# Nanobody substitutions against a DprA winged helix domain

The target is a DprA winged helix domain-containing protein from Eubacteriales.

Target sequence: MDEELFRHLVFLEKDSGIDMEEFIKLGYFIRCNDTVYRTEKLEEELKEFIEVKKESLFAAIKELGSAKDINKVMELAGIQQFITFSILADELVREGRIVKDKENICLLK

Starting nanobody, numbered sequentially along the chain rather than by an antibody scheme: QLQLVESGGGLVQAGGSMRLSCAASRNIDRYVMGWHRQAPGKQRELVAKIFNGVPEYADSVKGRFTISRDNTKNTVYLQMNSLKVEDTAVYYCAARPAFSTEEYWGQGTQVTVSS

Co-folded model of the target and the binder:
Amino acid sequence: MDEELFRHLVFLEKDSGIDMEEFIKLGYFIRCNDTVYRTEKLEEELKEFIEVKKESLFAAIKELGSAKDINKVMELAGIQQFITFSILADELVREGRIVKDKENICLLK
Amino acid sequence: QLQLVESGGGLVQAGGSMRLSCAASRNIDRYVMGWHRQAPGKQRELVAKIFNGVPEYADSVKGRFTISRDNTKNTVYLQMNSLKVEDTAVYYCAARPAFSTEEYWGQGTQVTVSS
């Protein structure tokens, strides 16, 4: 799973040009009658993507001592999209590992 | 079920401003919230969406419209500035849980921009 695919899975908009048949071919969804269901493969790959990228983000913040320059943090973490950064940073805040103060990110531990 | 109620529409002169509100019946933290519009005789189009504090805009409204969210009120706003006659439409609030194909829609609010 890459960042572009992750973004498409976040939004899953009918009108955004997302092809659900492609996601079914990838094994991420199954259709039963007229309802689509998320597969274990999707759940496992989402969890792995989030954990790996979240730890890369945390390591980047730790190396730089803060995230005052968000572009530099993202570059060091290998994150190309701001939506990915925003989701992962919020997970780190929920885990109590960082604090967000407007545009500043600081380590808690 | 998530329920959405739009308000704030009405008549405004070109060049004016208006703010739309969308009140949700429950917490919207894990939802992609959006505004769409449908002008007479046209297809419904995305105007703006917001997820996790990150907004996105249609090219036709960039720099003029601002989407925002008040988490304490479960409400999403669309601030519309420098309004044009072509912005005349019914504006709909929409919500989709992240990673989901389920969609929830409000009933719409009319915005009319007069010259």

All structures and binding outcomes here are computed predictions, not measurements.

## S100G

Binder S100, in CDR3, only grazes target L12, and this mutant removes its side chain. At first pass, S100G seems to hurt predicted binding, so the starting design stays. The model cannot place the mutant reliably. So light a contact hardly explains that, though glycine may make the loop too flexible.

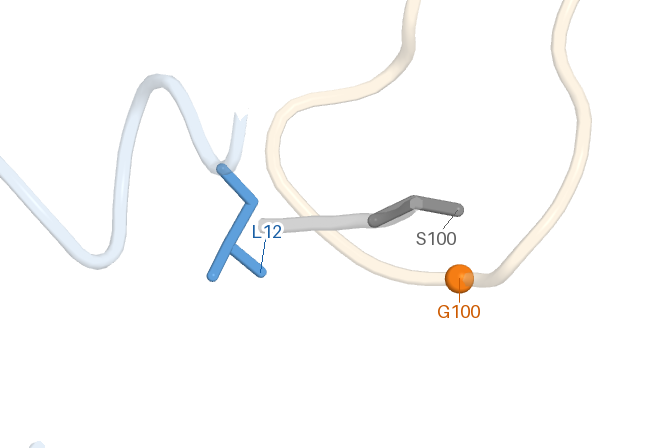
S100G beside target L12, laid onto the earlier design's pose, with the old side chain gray, the new residue orange and the target blue. Each close-up shows one of several predicted models, with close polar atoms joined by dashes; the text follows the consensus of the predictions, so the two can differ.

## E56R

Binder E56, in CDR2, forms a salt bridge with target R7, and arginine reverses its charge. Taken on its own, E56R appears to favor binding in the model and is carried forward.

R56 packs against target F11 and pairs with E13, which probably outweighs sitting near the positive R7. In CDR3, binder T101 gains packing with target F29 and V36 and a hydrogen bond to the V36 backbone, while binder F99 loses its backbone bond to target V10.

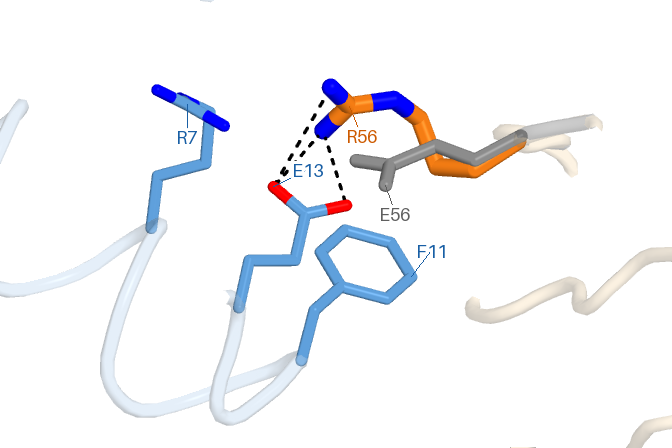
E56R with target R7, F11 and E13, the old binder laid onto the new pose.

## S100E and T101V

In CDR3, S100 brushes target L12 and R38, while T101 lies against target F29 and V36 and bonds to the latter's backbone. If tested, S100E with T101V is predicted to come out ahead of the best design so far, and both are kept.

E100 forms a salt bridge with target R38, and V101 retains the packing without the hydrogen bond. Binder R30 gains contact with target R94, while binder N52 and F99 lose backbone bonds to target S86 and L9, respectively. The charge pair and a more hydrophobic side chain on a nonpolar patch could each contribute.

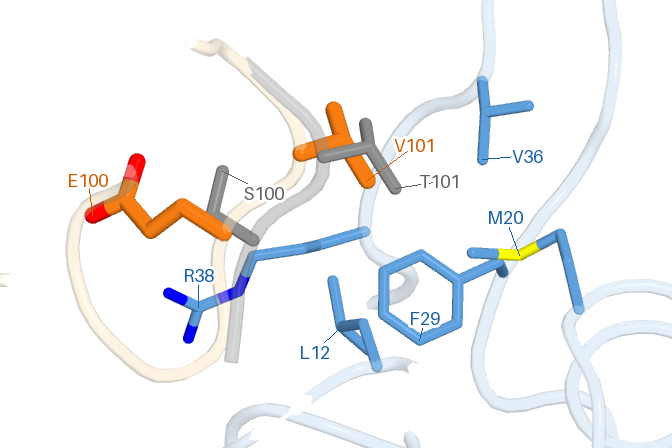
S100E and T101V with target L12, M20, F29, V36 and R38.

## R56Y

Tyrosine replaces binder R56, which now lies near target R7, rests on F11 and forms salt bridges with E13 and D15. On a quick look, R56Y seems to weaken predicted binding, so arginine stays. Y56 packs only against target D15. A neutral ring cannot form the salt bridges, and losing them along with the F11 contact is the likely cost.

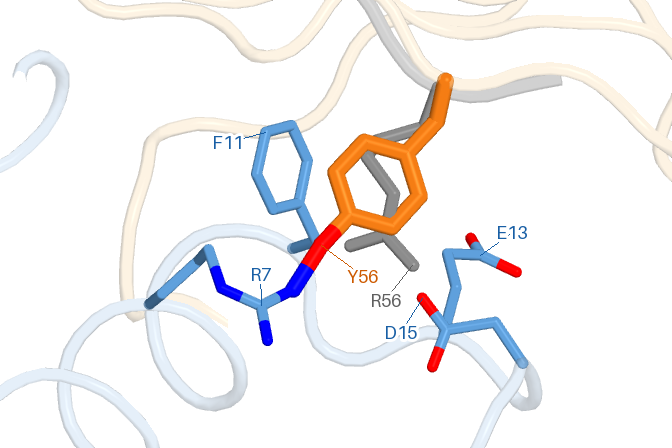
R56Y with target R7, F11, E13 and D15.

## R56K and R96F

Binder R56 engages target F11, E13 and D15, while R96 in CDR3 hydrogen-bonds to the backbone of target V10 and F11 and packs against F11 and L12. Taken together, R56K and R96F appear to disfavor predicted binding strongly, and neither is kept.

No dependable complex emerges. Lysine preserves the charge, whereas phenylalanine cannot make arginine's hydrogen bonds, so R96F is the more suspect chemically, but the pair does not separate them.

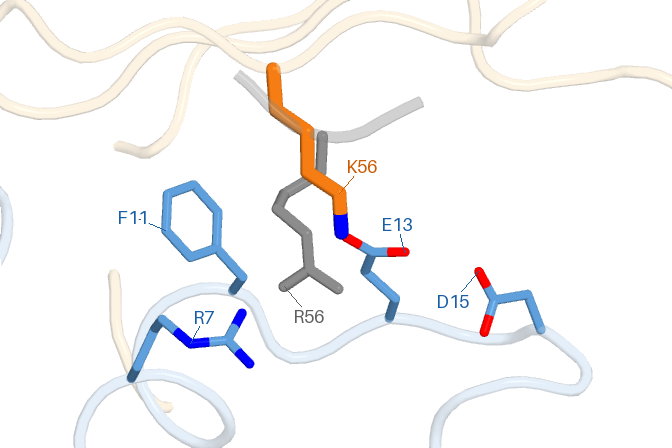
R56K with target R7, F11, E13 and D15.

## I50L and F99N

Binder I50, in CDR2, hardly reaches target F11, whereas F99 in CDR3 sits among target F6, L9, V10 and L46. In a test, I50L with F99N is expected to fall far behind the best design so far, and the pair is dropped. Its placement is uncertain. A small polar amide probably suits that hydrophobic cluster poorly, although I50L may contribute.

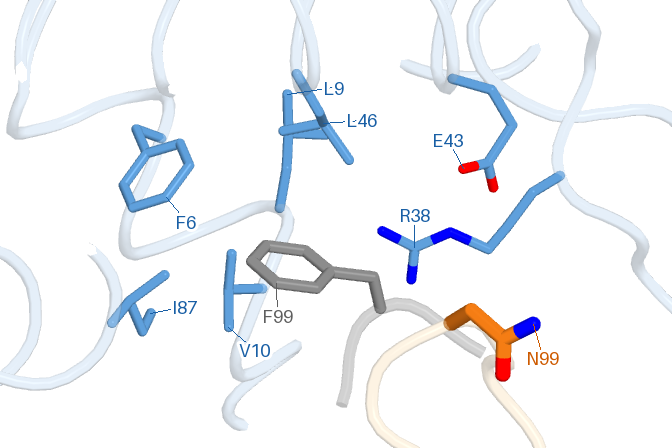
F99N with target F6, L9, V10, R38, E43, L46 and I87.

## F51L and A98L

Binder F51, in CDR2, contacts target V10, F11 and I87, and A98 in CDR3 just reaches target V10. At first pass, putting leucine at both positions seems to help predicted binding, and this becomes the best design so far.

L51 lies against target F11, I83 and I87, and L98 covers V10 and I87. Binder R30 regains a salt bridge with target E91, while binder V32 and R96 lose packing with target V10 and F11, respectively. The leucines may fill this nonpolar surface more evenly than a ring and a methyl group.

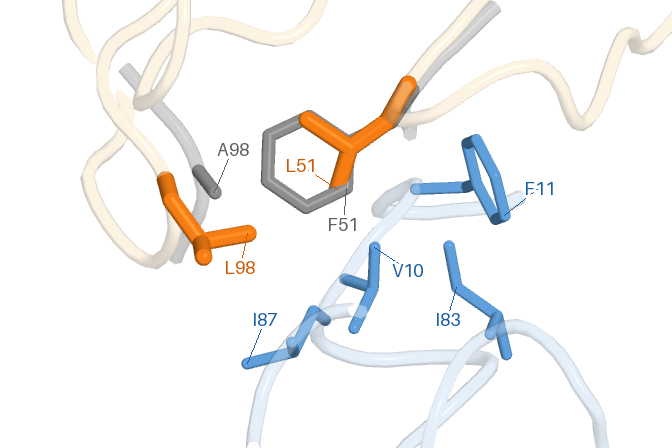
F51L and A98L with target V10, F11, I83 and I87.

## L98Y

Binder L98, resting on target V10 and I87, becomes tyrosine. By itself, L98Y appears to disfavor modelled binding strongly, so leucine stays.

Y98 keeps target I87 but loses V10, and binder V54 and R56 both come off target F11. A new salt bridge from binder D29 to target R94 does not compensate. The longer, rigid side chain probably fits badly and shifts CDR2.

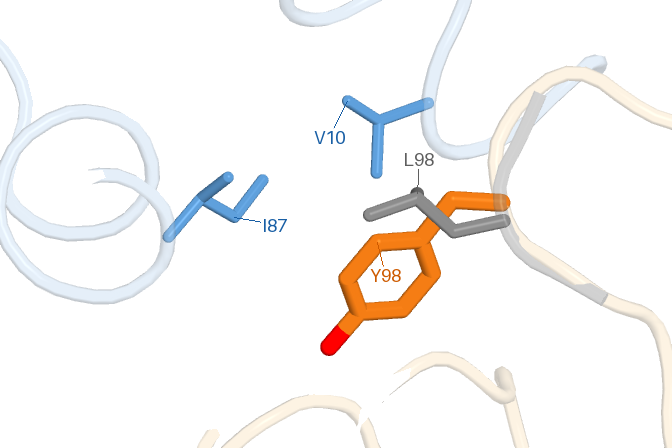
L98Y with target V10 and I87.

## R30L and V101K

Binder R30, in CDR1, pairs with target E91 and lies against the like-charged R94, while binder V101 covers target F29 and V36. If tested, R30L with V101K is predicted to trail the best design so far by a wide margin, so neither is retained.

The model finds no convincing arrangement. One substitution removes a salt bridge and the other brings a charge to a nonpolar patch, and either could be responsible.

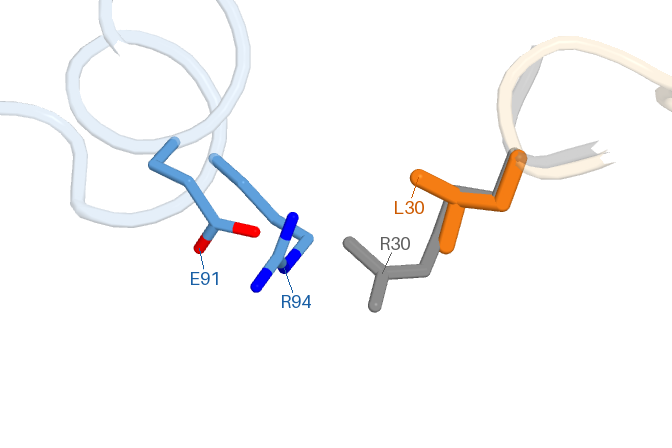
R30L with target E91 and R94, laid onto the earlier design's pose.

## R30G and F99I

This mutant changes binder R30, which touches target E91 and R94, and binder F99, seated among target F6, L9, V10 and L46. On a quick look, R30G with F99I seems to hurt predicted binding badly and is set aside.

There is no trustworthy pose to inspect. Glycine gives up the salt bridge and may loosen CDR1, while branched isoleucine may not reach as far into the cluster as the ring.

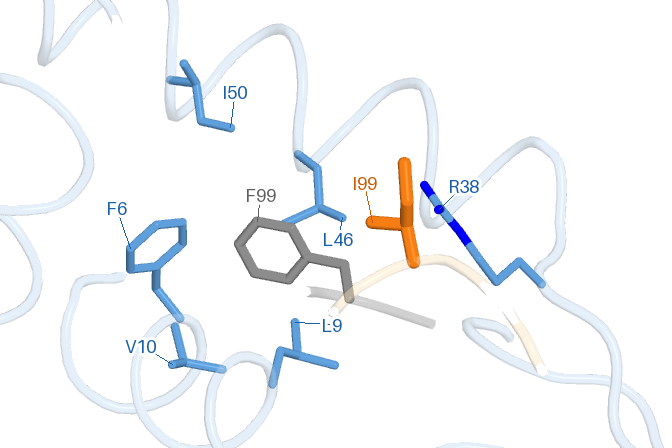
F99I with target F6, L9, V10, R38, L46 and I50, laid onto the earlier design's pose.

## F99L and E100D

Both substitutions are conservative, shrinking binder F99 in its hydrophobic cluster and shortening binder E100, the partner of target R38. Taken together, they appear to disfavor computed binding strongly, and neither is kept.

L99 still touches target F6, L9, V10 and L46, and its backbone bonds to R38. D100, however, only skims target L12 and R38, and binder V32 loses target F11. Aspartate may be too short for the salt bridge, and leucine may fill the cluster less completely.

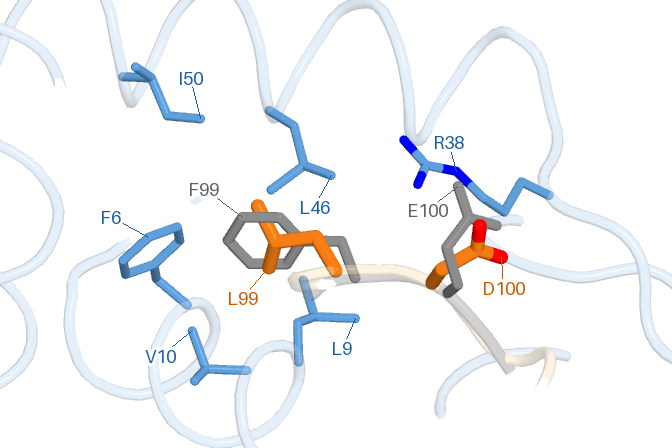
F99L and E100D with target F6, L9, V10, R38, L46 and I50.

## N52I and F99R

Binder N52, in CDR2, hydrogen-bonds to target S86 and D90, and binder F99 occupies the cluster around target F6 and L46. In a test, N52I with F99R is expected to finish far behind the best design so far, which stands.

The mutant does not dock with any certainty. Isoleucine has no side-chain hydrogen bonds to offer and arginine would carry a charge into a hydrophobic site, so both are plausible causes.

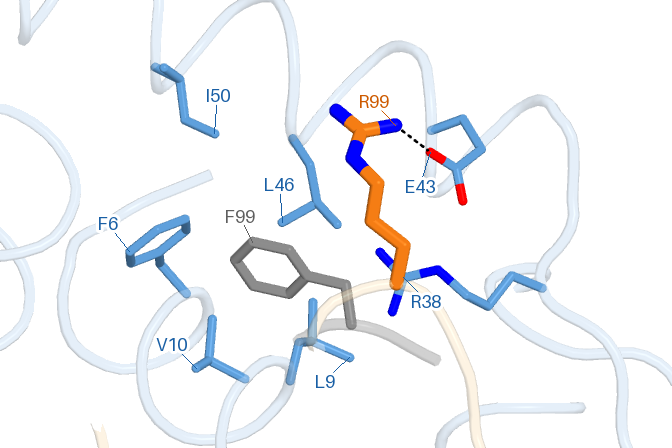
F99R with target F6, L9, V10, R38, E43, L46 and I50.

## I50L and L51F

Binder I50 grazes target F11, and its neighbor L51 contacts target F11, I83 and I87. At first pass, I50L with L51F seems neutral for predicted binding, so the design is unchanged.

L50 makes no lasting contact, and F51 touches the same residues as the leucine it replaces. Position 51 apparently accepts either hydrophobic side chain. That I50L is tolerated here also points toward F99N as the trouble in their earlier pairing.

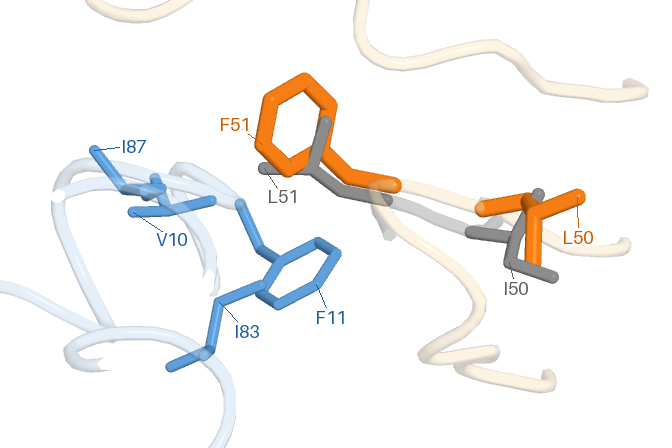
I50L and L51F with target V10, F11, I83 and I87.

## R56D and V101W

Binder R56 sits near target R7, rests on F11 and pairs with E13, while binder V101 contacts target F29 and V36. Taken together, R56D and V101W appear binding-neutral in the model and are not carried forward.

D56 has no stable partner, but W101 spreads across target L12, M20, F23, F29 and V36. Binder E102 gains packing with target T35 and a bond to the V36 backbone, while binder L51 and L98 lose target F11 and I87, respectively. Gains around the tryptophan may offset losses around the aspartate, though neither is tried alone.

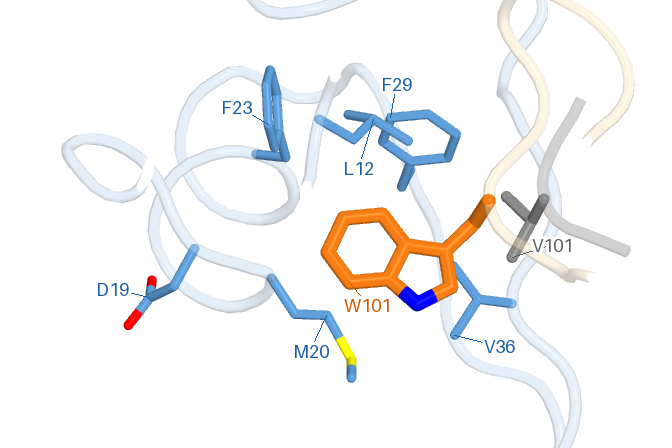
V101W with target L12, D19, M20, F23, F29 and V36.

## R30H and R96F

Binder R30 contacts target E91 and R94, and binder R96 bonds to the backbone of target V10 and F11 while leaning on L12. If tested, R30H with R96F is predicted to land far behind the best design so far, so both arginines stay.

The binding mode is unresolved. Mostly neutral histidine is probably a poor partner for target E91, and phenylalanine cannot supply the backbone bonds. Both mutants containing R96F fare badly, which is suggestive without isolating it.

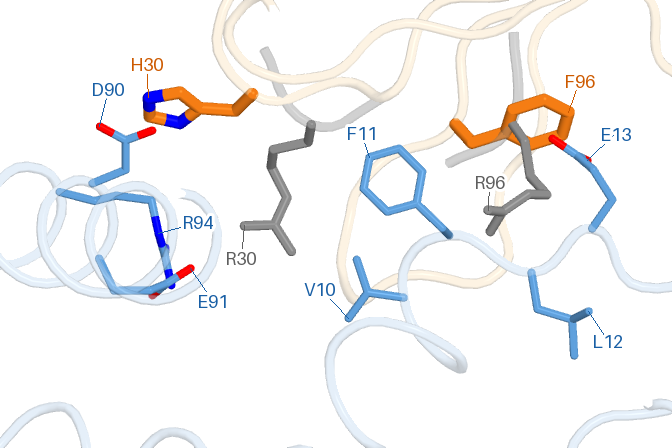
R30H and R96F with target V10, F11, L12, E13, D90, E91 and R94.

## L98F and F99V

In CDR3, L98 covers target V10 and I87, and F99 meets target F6, L9, V10 and L46. On a quick look, L98F with F99V seems to weaken predicted binding severely and is dropped.

No reliable pose results. A ring at 98 may crowd the site, as tyrosine seems to, while valine at 99 probably leaves the cluster underfilled.

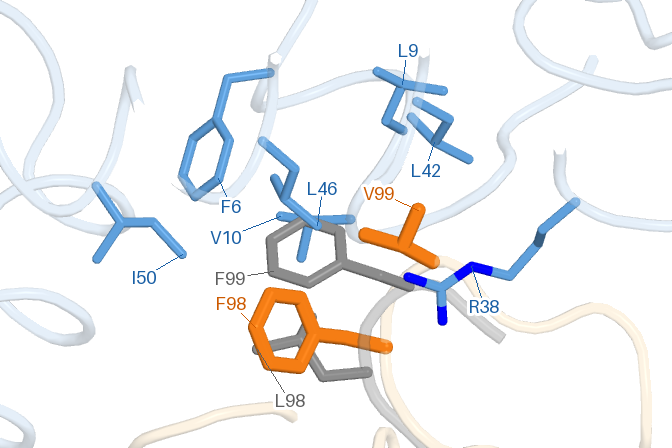
L98F and F99V with target F6, L9, V10, R38, L42, L46 and I50.

## K49Y

Binder K49, in CDR2, hydrogen-bonds to the backbone of target F11 and lies along F11 and E13. Taken on its own, K49Y appears to disfavor predicted binding strongly, so lysine stays.

The model cannot settle on a complex. A slender, positive side chain probably suits this spot beside an acidic residue, where a bulky neutral ring would struggle to make the same bond.

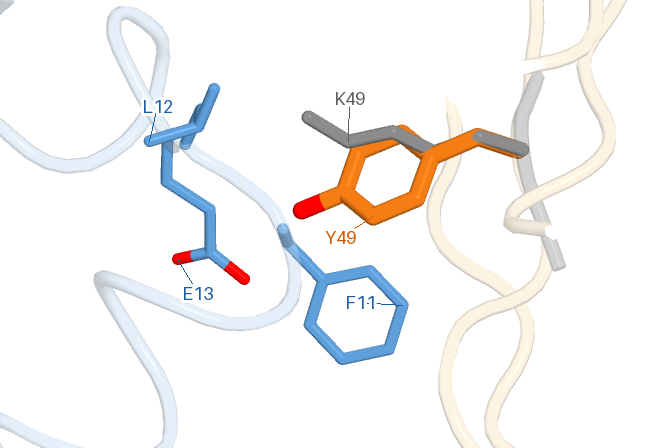
K49Y with target F11, L12 and E13, laid onto the earlier design's pose.

## What this target wants from a binder

The best design overall carries F51L, E56R, A98L, S100E and T101V. It is predicted to bind far better than the start, with moderate confidence in the modelled interface.

Final sequence: QLQLVESGGGLVQAGGSMRLSCAASRNIDRYVMGWHRQAPGKQRELVAKILNGVPRYADSVKGRFTISRDNTKNTVYLQMNSLKVEDTAVYYCAARPLFEVEEYWGQGTQVTVSS

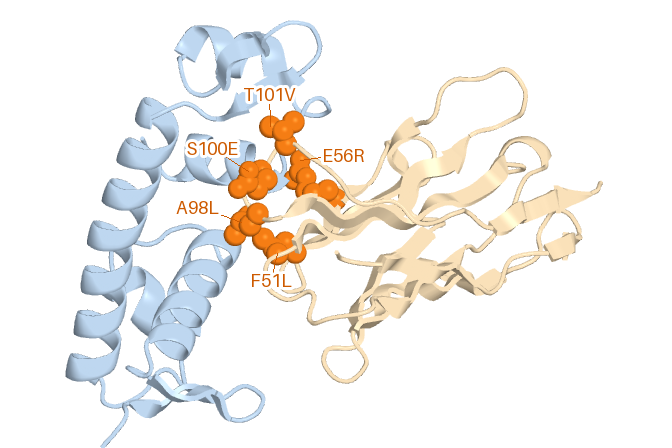
The final complex, with the target pale blue, the binder pale orange and the side chains that differ from the start as orange spheres.

The predictions favor a CDR3 with closely fitted hydrophobic side chains: phenylalanine at 99 among target F6, L9, V10 and L46, and leucine at 98 across target V10 and I87. Every mutant replacing F99 fares far worse, although each carries a second substitution. Position 101 suits a nonpolar residue against target F29 and V36 and may have room for tryptophan. Binder V32, V54 and leucine or phenylalanine at 51 complete the packing around target F11, I83 and I87.

Around this core, the predictions favor matched polar partners. Binder K49, R56 and R96 present long, positive side chains to the target stretch from V10 to E13. Binder E100 pairs with target R38, binder R30 with target E91, and binder N52 with target S86 and D90. Among these, single substitutions support only K49 and R56, and the rest depend on contacts and paired changes.

The models argue against tyrosine at 49, 56 or 98 and glycine at 100. Less directly, they also discourage a smaller or charged residue at 99, a shorter acid at 100, lysine at 101, and giving up the polar contacts at 30, 52 and 96.